What a nanobody needs to hold a treble-clef zinc-finger domain

The target is the elongation factor G-binding protein C-terminal treble-clef zinc-finger domain-containing protein from Actinomycetes.

Target sequence: MRPAQAEEIRKCFANCSKGEATKLSLPPGFESTDWASTDFLGWTDPRAVNNAYLVLPRGDELVGIALRANKARAGALRRSVCAFCVTTHAMSDVVLFAAPKAGASGRNGNTVGTYACAELGCSSYVRGKARPAVPQPGESATLEERLARMLGNIGLFVDRVLEA

Starting nanobody, the first parent, numbered sequentially along the chain: QVQLQESGGGLVQAGGSLRLSCAASGSLLRVYLMGWYRQAPGKQRELVAAIAAFGQTIYANSVKGRFTISRDNAANTVYLQMNSLKPEDTAVYYCNVNVPNERGERLSYWGQGTQVTVSS

Modelled complex:
């Protein structure tokens, strides 16, 4: 993705107040982001460990989604595969995230859930910049096919959040 | 039910151009990812290009700089402009679209394919 400015990031959130967006922490190491290897930004707030964020391109603009991490034990329903990038993890490395829906629906308590990489670093896993702790199942998909799949999966999630 | 209508294939000389189009129809469609795959005889189907609802594009290395994918979201139509065509681009080209079902799960639909033949 093209380099994003901090001000653009703070203005792009669809499912939280302007006050909340102004106060959020930027990604750790934001100044050293490898934008060429980043398909979307995903991070956990270092000051509030249950708060997380996604920022992805929308044409020349950005779309930001605020998330809450749910670390409650759900052993029978735990997942080992990220819903965005399909990376297989140890179970502690896949987290249930919940996003308030945009608009009045979200203010009424409606959320959209997904299981994803705990650090939301899906681009790094797909591109081979980060190594998951467990072996991956073999697949014949190319890098480009895996990237397209990831973009489709995250796009579906974002659209559910924005849908009234 | 999603229906796909592909067009634009044919026979062209090396160095020539073709433009593929694929229109998705159905009631209240939300298409999140559209793309083109191709399959040459005796080979596996491979991704050529994909475009997400938010405009992000992915290209196979073999077509970068020669092919351009675009979409018209209002018409649920994807286009593939193919320039500087080579004999190795000869294949059946398949449109692919991804839509949600009623439970928000991704469903994948495929066109019947259009032949592209590039003569030397």
């Amino acid at each position: 993705m093209r380099p994003a400015q901090a001000e653009e990031i703070r203005k792009c959130f669809a499912n939280c107040s302007k006050g909340e967006a102004t106060k959020l922490s930027l990604p750790p190491g934001f100044e050293s982001t490898d934008w060429a290897s980043t398909d979307f930004l995903g991070w956990t707030d270092p000051r509030a460990v249950n708060n997380a964020y996604l920022v992805l391109p929308r044409g020349d603009e950005l779309v930001g989604i605020a998330l809450r991490a749910n670390k409650a034990r759900a052993g029978a329903l735990r997942r080992s595969v990220c819903a965005f990038c399909v990376t297989t993890h140890a179970m502690s490395d896949v987290v249930l995230f919940a996003a308030p829906k945009a608009g009045a629906s979200g203010r009424n308590g409606n959320t959209v859930g997904t299981y994803a990489c705990a650090e939301l670093g899906c681009s790094s896993y797909v591109r081979g910049k980060a190594r998951p702790a467990v072996p991956q199942p073999g697949e014949s998909a190319t890098l480009e096919e895996r990237l397209a799949r990831m973009l489709g999966n995250i796009g579906l999630f974002v659209d559910r959040v924005l849908e009234a | 039910q999603v229906q796909l209508q592909e067009s634009g294939g044919g026979l062209v000389q090396a160095g020539g151009s073709l433009r593929l189009s694929c229109a998705a129809s159905g009631s209240l469609l939300r298409v999140y990812l559209m793309g083109w795959y191709r399959q040459a005889p005796g080979k596996q189907r491979e991704l050529v290009a994909a475009i997400a609802a938010f405009g992000q594009t992915i290209y196979a290395n073999s077509v970068k700089g020669r092919f351009t994918i675009s979409r018209d979201n209002a018409a649920n139509t994807v286009y593939l402009q193919m320039n500087s065509l080579k004999p190795e681009d000869t294949a059946v080209y398949y449109c692919n679209v991804n839509v949600p079902n009623e439970r928000g799960e991704r469903l994948s639909y495929w066109g019947q394919g259009t032949q592209v033949t590039v003569s030397s």

Every structure and every verdict below is computed: the labels reflect predicted interface quality, and no experiment stands behind them.

What happens when L33N/F54E/I58M changes three buried contacts at once? In the parent, L33 in CDR1 sits against target G152. In CDR2, F54 covers target L56, R58 and V158, with a backbone hydrogen bond to G59, while I58 nestles among target E144, L147, A148 and L151.

Result: The variant is computed to be strongly unfavorable, and the parent stays. The model no longer places the nanobody with confidence, so there are no new contacts to read. One likely factor is F54E, which puts a charge where an aromatic ring had met L56 and V158, but the three mutations are not separated.

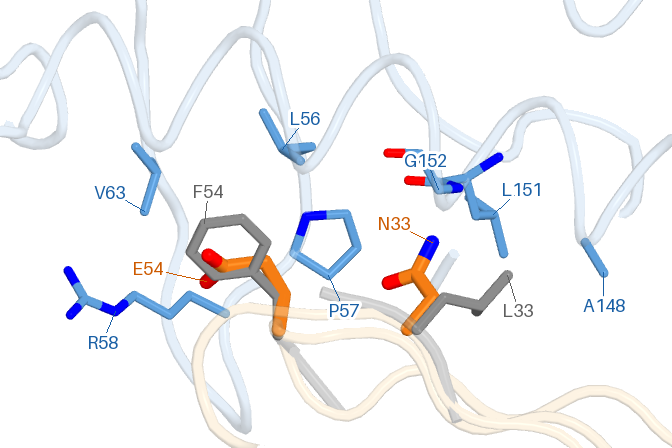
F54E and L33N laid onto the earlier pose, with the old side chains gray, the new ones orange and target residues including L56, R58, V63, A148 and G152 blue. Here and below, any dashes link polar atoms that lie close in one sampled model; some don't hold up in repeat predictions, and the text doesn't count them.

Can CDR1 take a reversed charge? The variant is R30D/L33K/G104S. R30 forms a salt bridge with target D159, L33 rests on target G152, and G104 in CDR3 only grazes target L156.

Result: Computed binding goes down sharply, so the parent is unchanged. No reliable pose emerges. R30D probably hurts because it sets one negative charge facing another at D159, though L33K may contribute too.

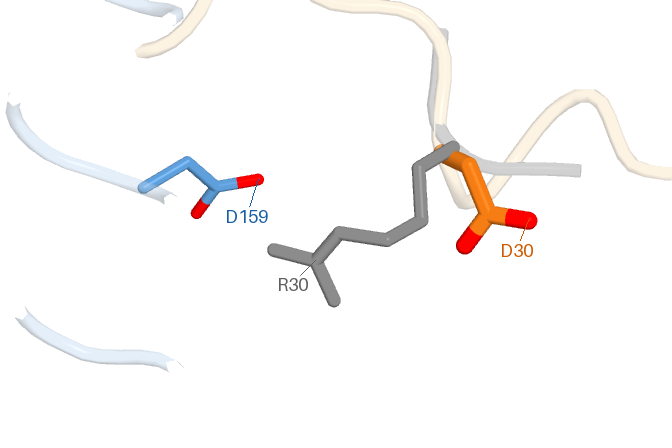
R30D laid onto the earlier pose, near target D159.

Does a polar residue suit position 58? This variant, I58N/Y59K/R106L, replaces I58 in its pocket of target E144, L147, A148 and L151. It also changes Y59, which has slight contact with target E144, and R106 in CDR3, which lightly meets target R149 and N153.

Result: This one is computed to be strongly unfavorable, and the parent carries on. The binding mode is lost in the prediction. Asparagine is a polar swap for isoleucine beside L147, A148 and L151, which is a plausible cost; the other two mutations remain possible contributors.

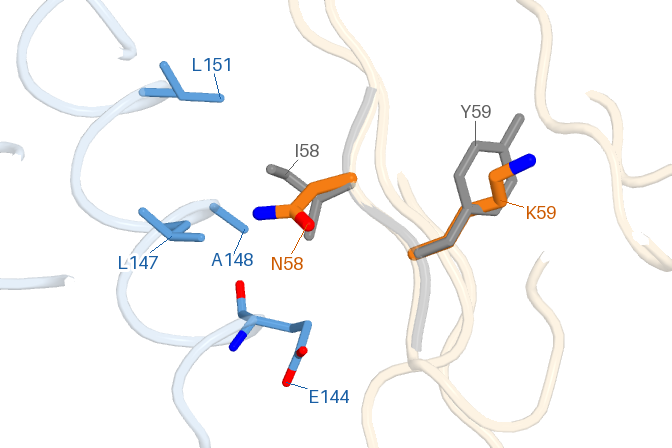
I58N and Y59K laid onto the earlier pose, with target E144, L147, A148 and L151.

What if the same region stays apolar but changes shape? In L33F/I58P/Y59M, L33 again starts against target G152, I58 in its E144, L147, A148 and L151 pocket, and Y59 at the edge of E144.

Result: Computed binding falls steeply, and the parent is kept. The model offers no trustworthy placement. Proline is apolar but smaller than isoleucine and restricts the backbone, so I58P may fill the pocket poorly; the larger F33 is another candidate.

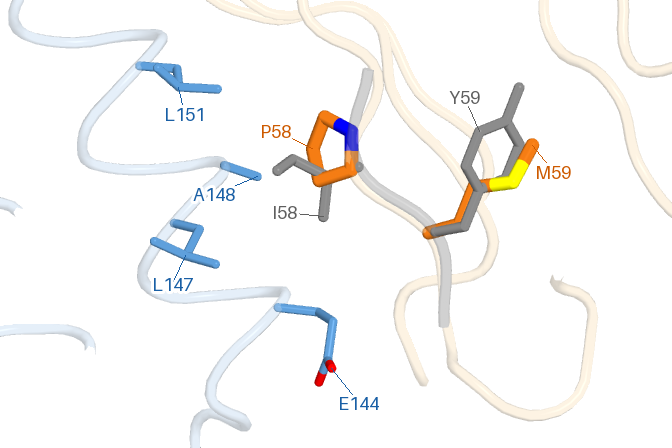
I58P and Y59M laid onto the earlier pose, with target E144, L147, A148 and L151.

Is the ring of Y32 replaceable by a flexible apolar chain? The variant is Y32M/A50P/E105V. Y32 in CDR1 packs against target L156, A50 in CDR2 makes slight contact with target A148, and E105 in CDR3 has no lasting contact with the target.

Result: The combination is computed to be strongly unfavorable, leaving the parent in place. With no dependable pose, the contacts cannot say which mutation is responsible. The proline at position 50 is one suspect, since it restricts the backbone.

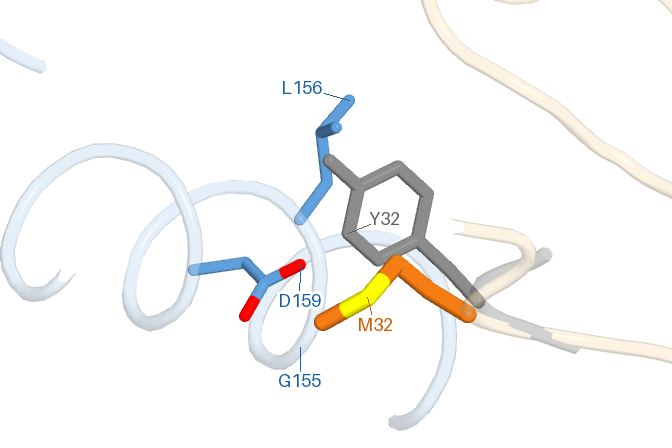
Y32M laid onto the earlier pose, with target G155, L156 and D159.

And if position 32 becomes charged? Y32D/I58L/E105Y alters Y32 on target L156, I58 among target E144, L147, A148 and L151, and E105, which is free of the target.

Result: Again computed binding drops a long way, and the parent does not change. The nanobody is not placed confidently. Aspartate is a poor match for the apolar side chain of L156, a likely part of the problem, while I58L keeps the size and greasiness of the original but alters its shape.

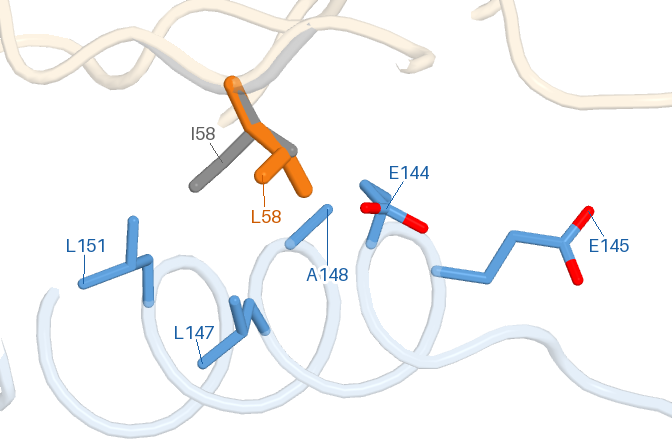
I58L laid onto the earlier pose, with target E144, E145, L147, A148 and L151.

What does trimming I58 do alongside changes in the CDR3 loop? The variant is I58V/R103G/E105R. I58 holds the same four target residues as before; R103 and E105 have no steady target contact.

Result: The variant is computed to be favorable, by a large margin, and becomes the new parent. V58 keeps E144, L147 and A148 but loses L151, and G103 and R105 still do not settle on the target. These contacts do not explain so large a gain, and no single mutation can claim it.

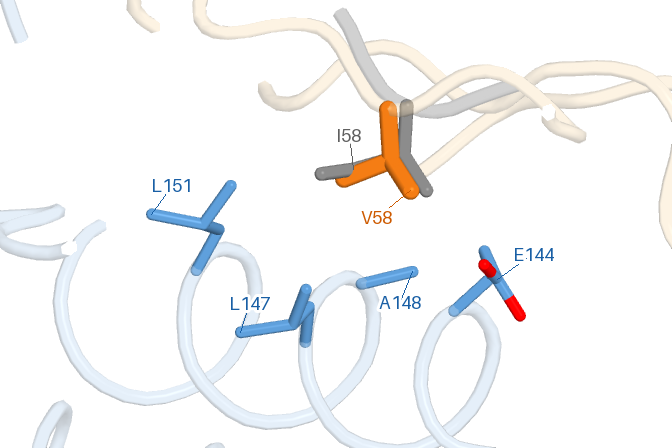
I58V with target E144, L147, A148 and L151.

How much does CDR2 depend on its tip? The new parent is tested with A53K/F54G/Q56I. A53 grazes target D159, F54 now covers target R58, V158 and L162, and Q56 lies on target P57 and L151.

Result: Computed binding goes down sharply, and the parent remains. The pose cannot be modelled with confidence. F54G removes a whole aromatic side chain from an apolar contact area, which is probably costly, though A53K and Q56I changed with it.

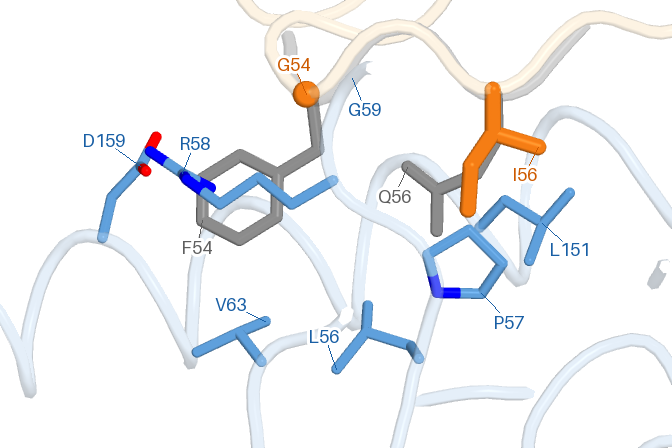
F54G and Q56I with target residues including L56, P57, R58, V63, L151 and D159.

Can leucine stand in for tyrosine at position 32? In Y32L/Y59N, Y32 packs on target G152 and L156, and Y59 has only slight contact with target E144.

Result: Computed binding goes up, a plain gain, and this variant is the next parent. L32 gives up G152, keeps L156 and adds D159, while N59 still only brushes E144. Elsewhere, R106 gains G152 and N153 and the backbone of L47 regains a hydrogen bond to E145, but F54 loses L162 and V58 loses A148. Leucine plausibly works because it is apolar like its neighbor L156; the pair is not resolved further.

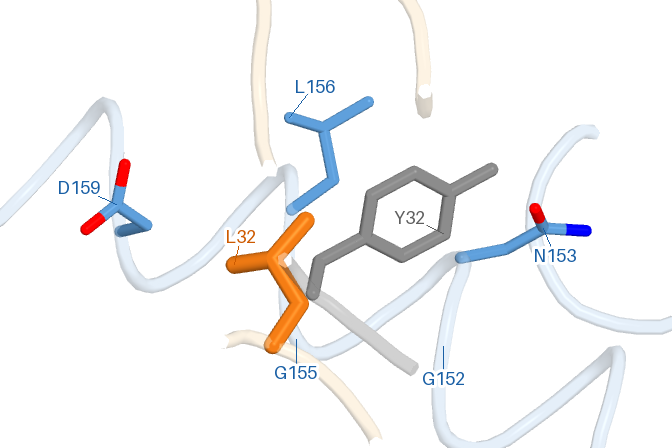
Y32L with target G152, N153, G155, L156 and D159.

Does the tyrosine do better when CDR3 gains a charge? The variant is L32Y/G104R. L32 touches target L156 and D159, and G104 grazes target L156.

Result: It is computed to be unfavorable, a plain step down, so the parent with L32 stands. Y32 keeps L156 but not D159, and R104 finds no steady partner. F54 gains D159 and V58 regains A148, yet R30 no longer packs on D159, R106 leaves G152, and L47 loses its hydrogen bond. The lost contacts fit the drop, without showing which mutation caused it.

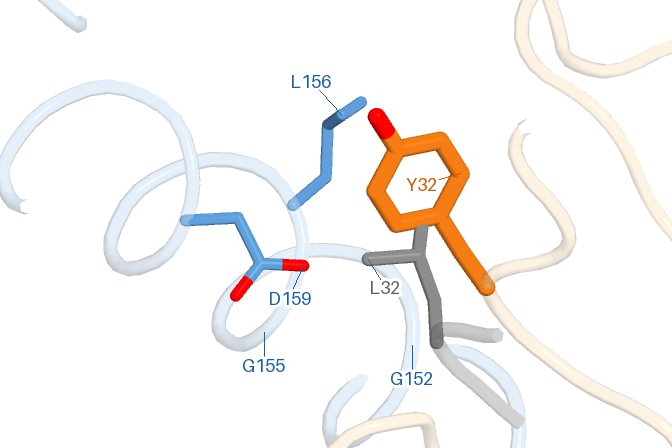
L32Y with target G152, G155, L156 and D159.

Is a positive charge at position 30 enough? R30K/A50G/A52S begins with R30 packed on target D159 and salt-bridged to both D159 and E163. A50 slightly contacts target A148, and A52 in CDR2 rests on target L151.

Result: Computed binding falls far, and the parent holds. No secure pose is found. Lysine preserves the charge, so charge loss cannot be the reason; the small changes at A50 and A52 are equally open to blame.

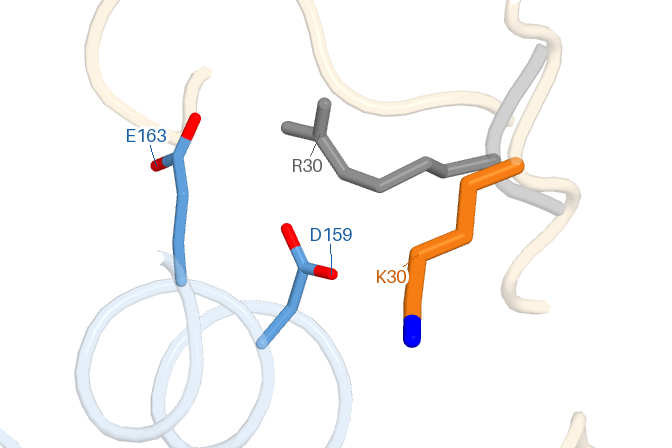
R30K laid onto the earlier pose, with target D159 and E163.

What if two arginines and a leucine go together? In R30M/L33D/R106G, R30 pairs with target D159 and E163, L33 packs on target A148 and G152, and R106 packs on target G152, N153 and L156 with a hydrogen bond to N153.

Result: The variant is computed to be strongly unfavorable, and the parent is retained. Its placement is unreliable. R30M removes the positive charge that faced two acids, a likely loss, but the other mutations also strike contact residues.

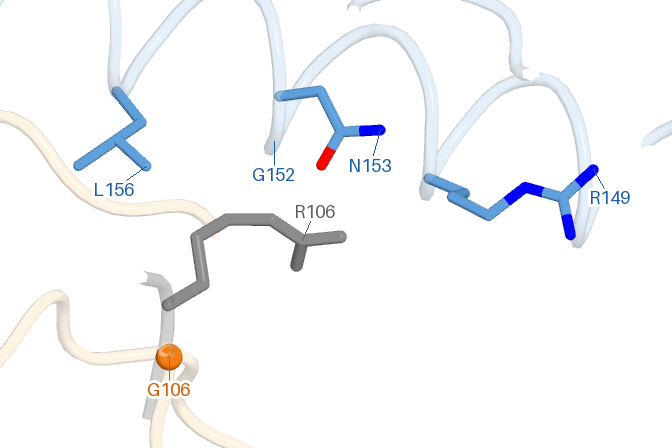
R106G laid onto the earlier pose, with target R149, G152, N153 and L156.

Can larger or branched apolar groups replace L33 and F54? The variant is L33Y/F54I/R105H. L33 sits on target A148 and G152, F54 on target R58 and V158 with its backbone bonded to G59, and R105 only skims target L156.

Result: Computed binding drops heavily, and the parent is untouched. Here the nanobody adopts a different pose, in which Y33, I54 and H105 all lack steady target contact. Isoleucine is smaller than phenylalanine and has no ring, so it may anchor CDR2 less well, but Y33 could equally have disturbed the fit.

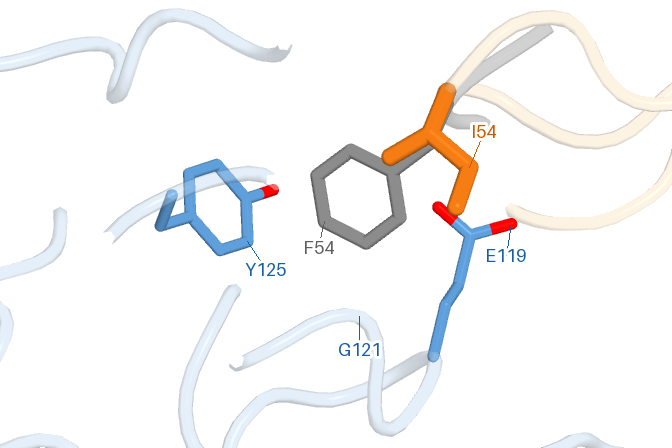
F54I, with the old binder laid onto the new pose, near target E119, G121 and Y125.

Could a new hydrogen bond make up for lost greasy contact? L33N/Q56L replaces L33 on target A148 and G152, and Q56 on target P57 and L151.

Result: It is computed to be strongly unfavorable, and the parent stays. The N33 side chain does hydrogen-bond to the backbone of A148, L56 keeps P57 and L151, Y37 gains a hydrogen bond to E145, and V58 regains A148. Yet R30 loses its packing and salt bridge with D159, and L32 loses D159. Losing that charge pair probably matters more than the gains.

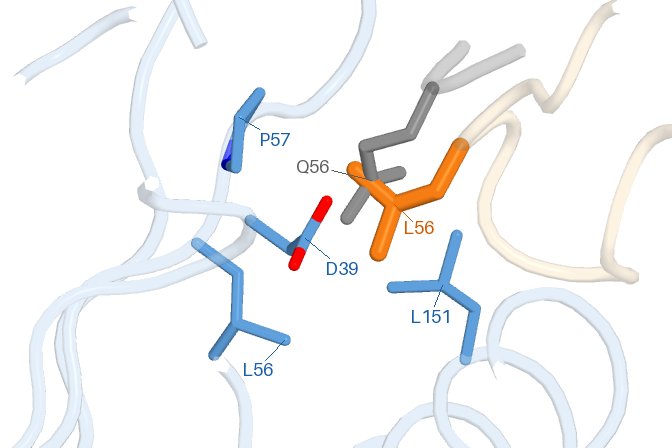
Q56L with target D39, L56, P57 and L151.

Will aromatic rings serve in CDR1? In R30Y/L33W/Q56G, R30 starts with its target D159 and E163 salt bridges, L33 with target A148 and G152, and Q56 with target P57 and L151.

Result: Computed binding collapses, and the parent is kept. The prediction settles on no clear pose. Tyrosine lacks the positive charge that D159 and E163 had met, a likely cost, while the bulky W33 and the bare G56 remain confounded with it.

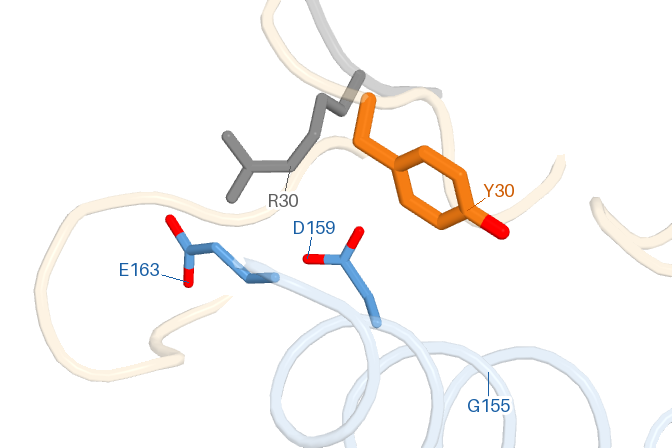
R30Y laid onto the earlier pose, with target G155, D159 and E163.

What about removing the side chain at 30 while lengthening the one at 58? The variant is R30G/V58M. R30 pairs with target D159 and E163, and V58 packs on target E144 and L147.

Result: This is computed to be strongly unfavorable, so the parent persists. The complex is not modelled with confidence. Glycine has no charge to offer the two acids, the simplest inference, although M58 may also fit badly.

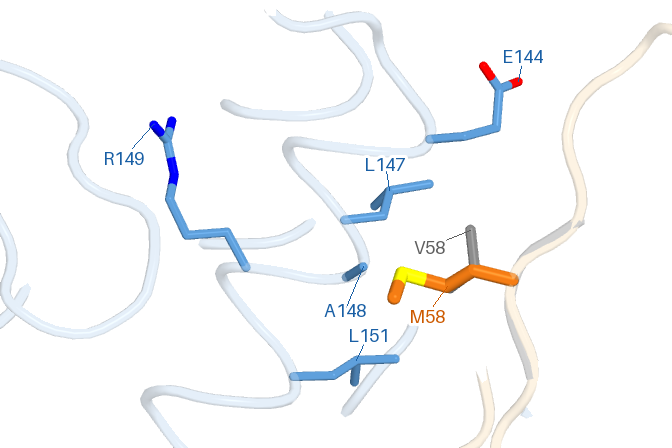
V58M laid onto the earlier pose, with target E144, L147, A148, R149 and L151.

Do tyrosine at 32 and isoleucine at 58 fit again with a proline nearby? In L32Y/A52P/V58I, L32 contacts target L156 and D159, A52 target L151, and V58 target E144 and L147.

Result: Computed binding goes up plainly, and this variant becomes the parent. Y32 now reaches G152, G155 and L156, P52 stays on L151, and I58 adds A148. F54 gains L56, G155 and L162, while its backbone bond to G59, the L33 contact with A148 and the Q56 contact with P57 disappear. Broader apolar contact is the likely benefit, shared among the three mutations.

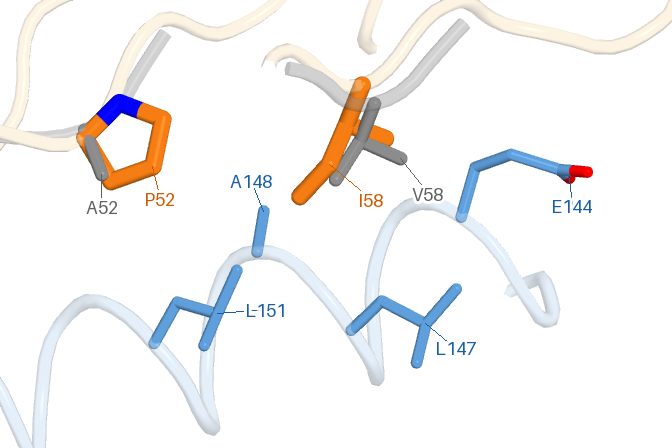
V58I and A52P with target E144, L147, A148 and L151.

Can three conservative swaps keep that interface? R30K/Y32F/I58V changes R30, salt-bridged to target D159 and E163; Y32, on target G152, G155 and L156; and I58, on target E144, L147 and A148.

Result: Computed binding goes down, plainly rather than drastically, and the parent is not replaced. K30 keeps D159 but loses E163, F32 loses G155, and V58 loses A148. R106 gains G152 and a hydrogen bond to N153. The smaller contact set probably outweighs those gains.

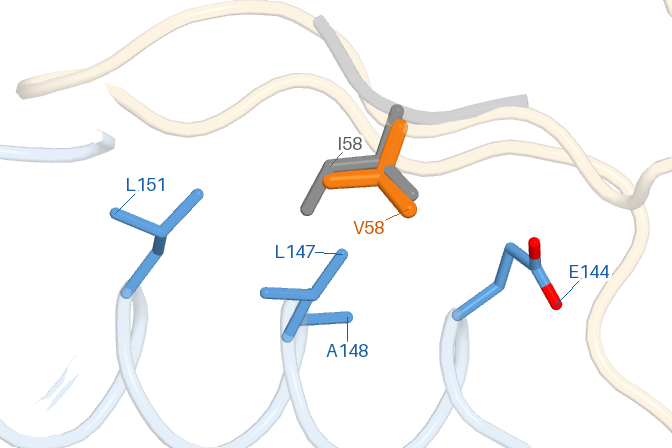
I58V with target E144, L147, A148 and L151.

The best design overall is therefore the L32Y/A52P/V58I variant, predicted to be far better than the starting nanobody. It differs from the start by A52P, Y59N, R103G and E105R, with Y32 and I58 back to their original identities.

Final nanobody: QVQLQESGGGLVQAGGSLRLSCAASGSLLRVYLMGWYRQAPGKQRELVAAIPAFGQTINANSVKGRFTISRDNAANTVYLQMNSLKPEDTAVYYCNVNVPNEGGRRLSYWGQGTQVTVSS

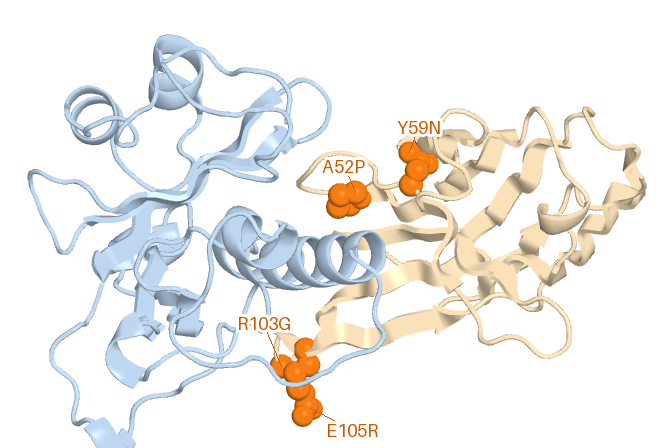
The whole final complex, with the target pale blue, the binder pale orange and the side chains that differ from the start as orange spheres.

What the predictions favor is a largely apolar surface with a charged edge. Position 30 favors arginine, facing target D159 and E163; every replacement came in a losing variant, even lysine. Position 32 favors an apolar or aromatic side chain against L156: tyrosine and leucine both appear in improved designs, while aspartate does not. Leucine at 33 is best left alone, since polar, charged and larger aromatic replacements all appear in losing variants. Phenylalanine at 54 suits the patch around L56, V158 and L162, and glutamate, glycine and isoleucine all fared badly there in combination. Position 58 favors isoleucine or valine beside L147 and A148; asparagine, proline, methionine and leucine look riskier. Proline at 52 is compatible with L151, and glutamine at 56 is the safer choice. Because every variant carried several mutations, these are leanings, not isolated effects. The advice is to keep the arginine and the greasy core, avoid putting acids into either, and treat the gains that came with the CDR3 changes as real in the model but unexplained.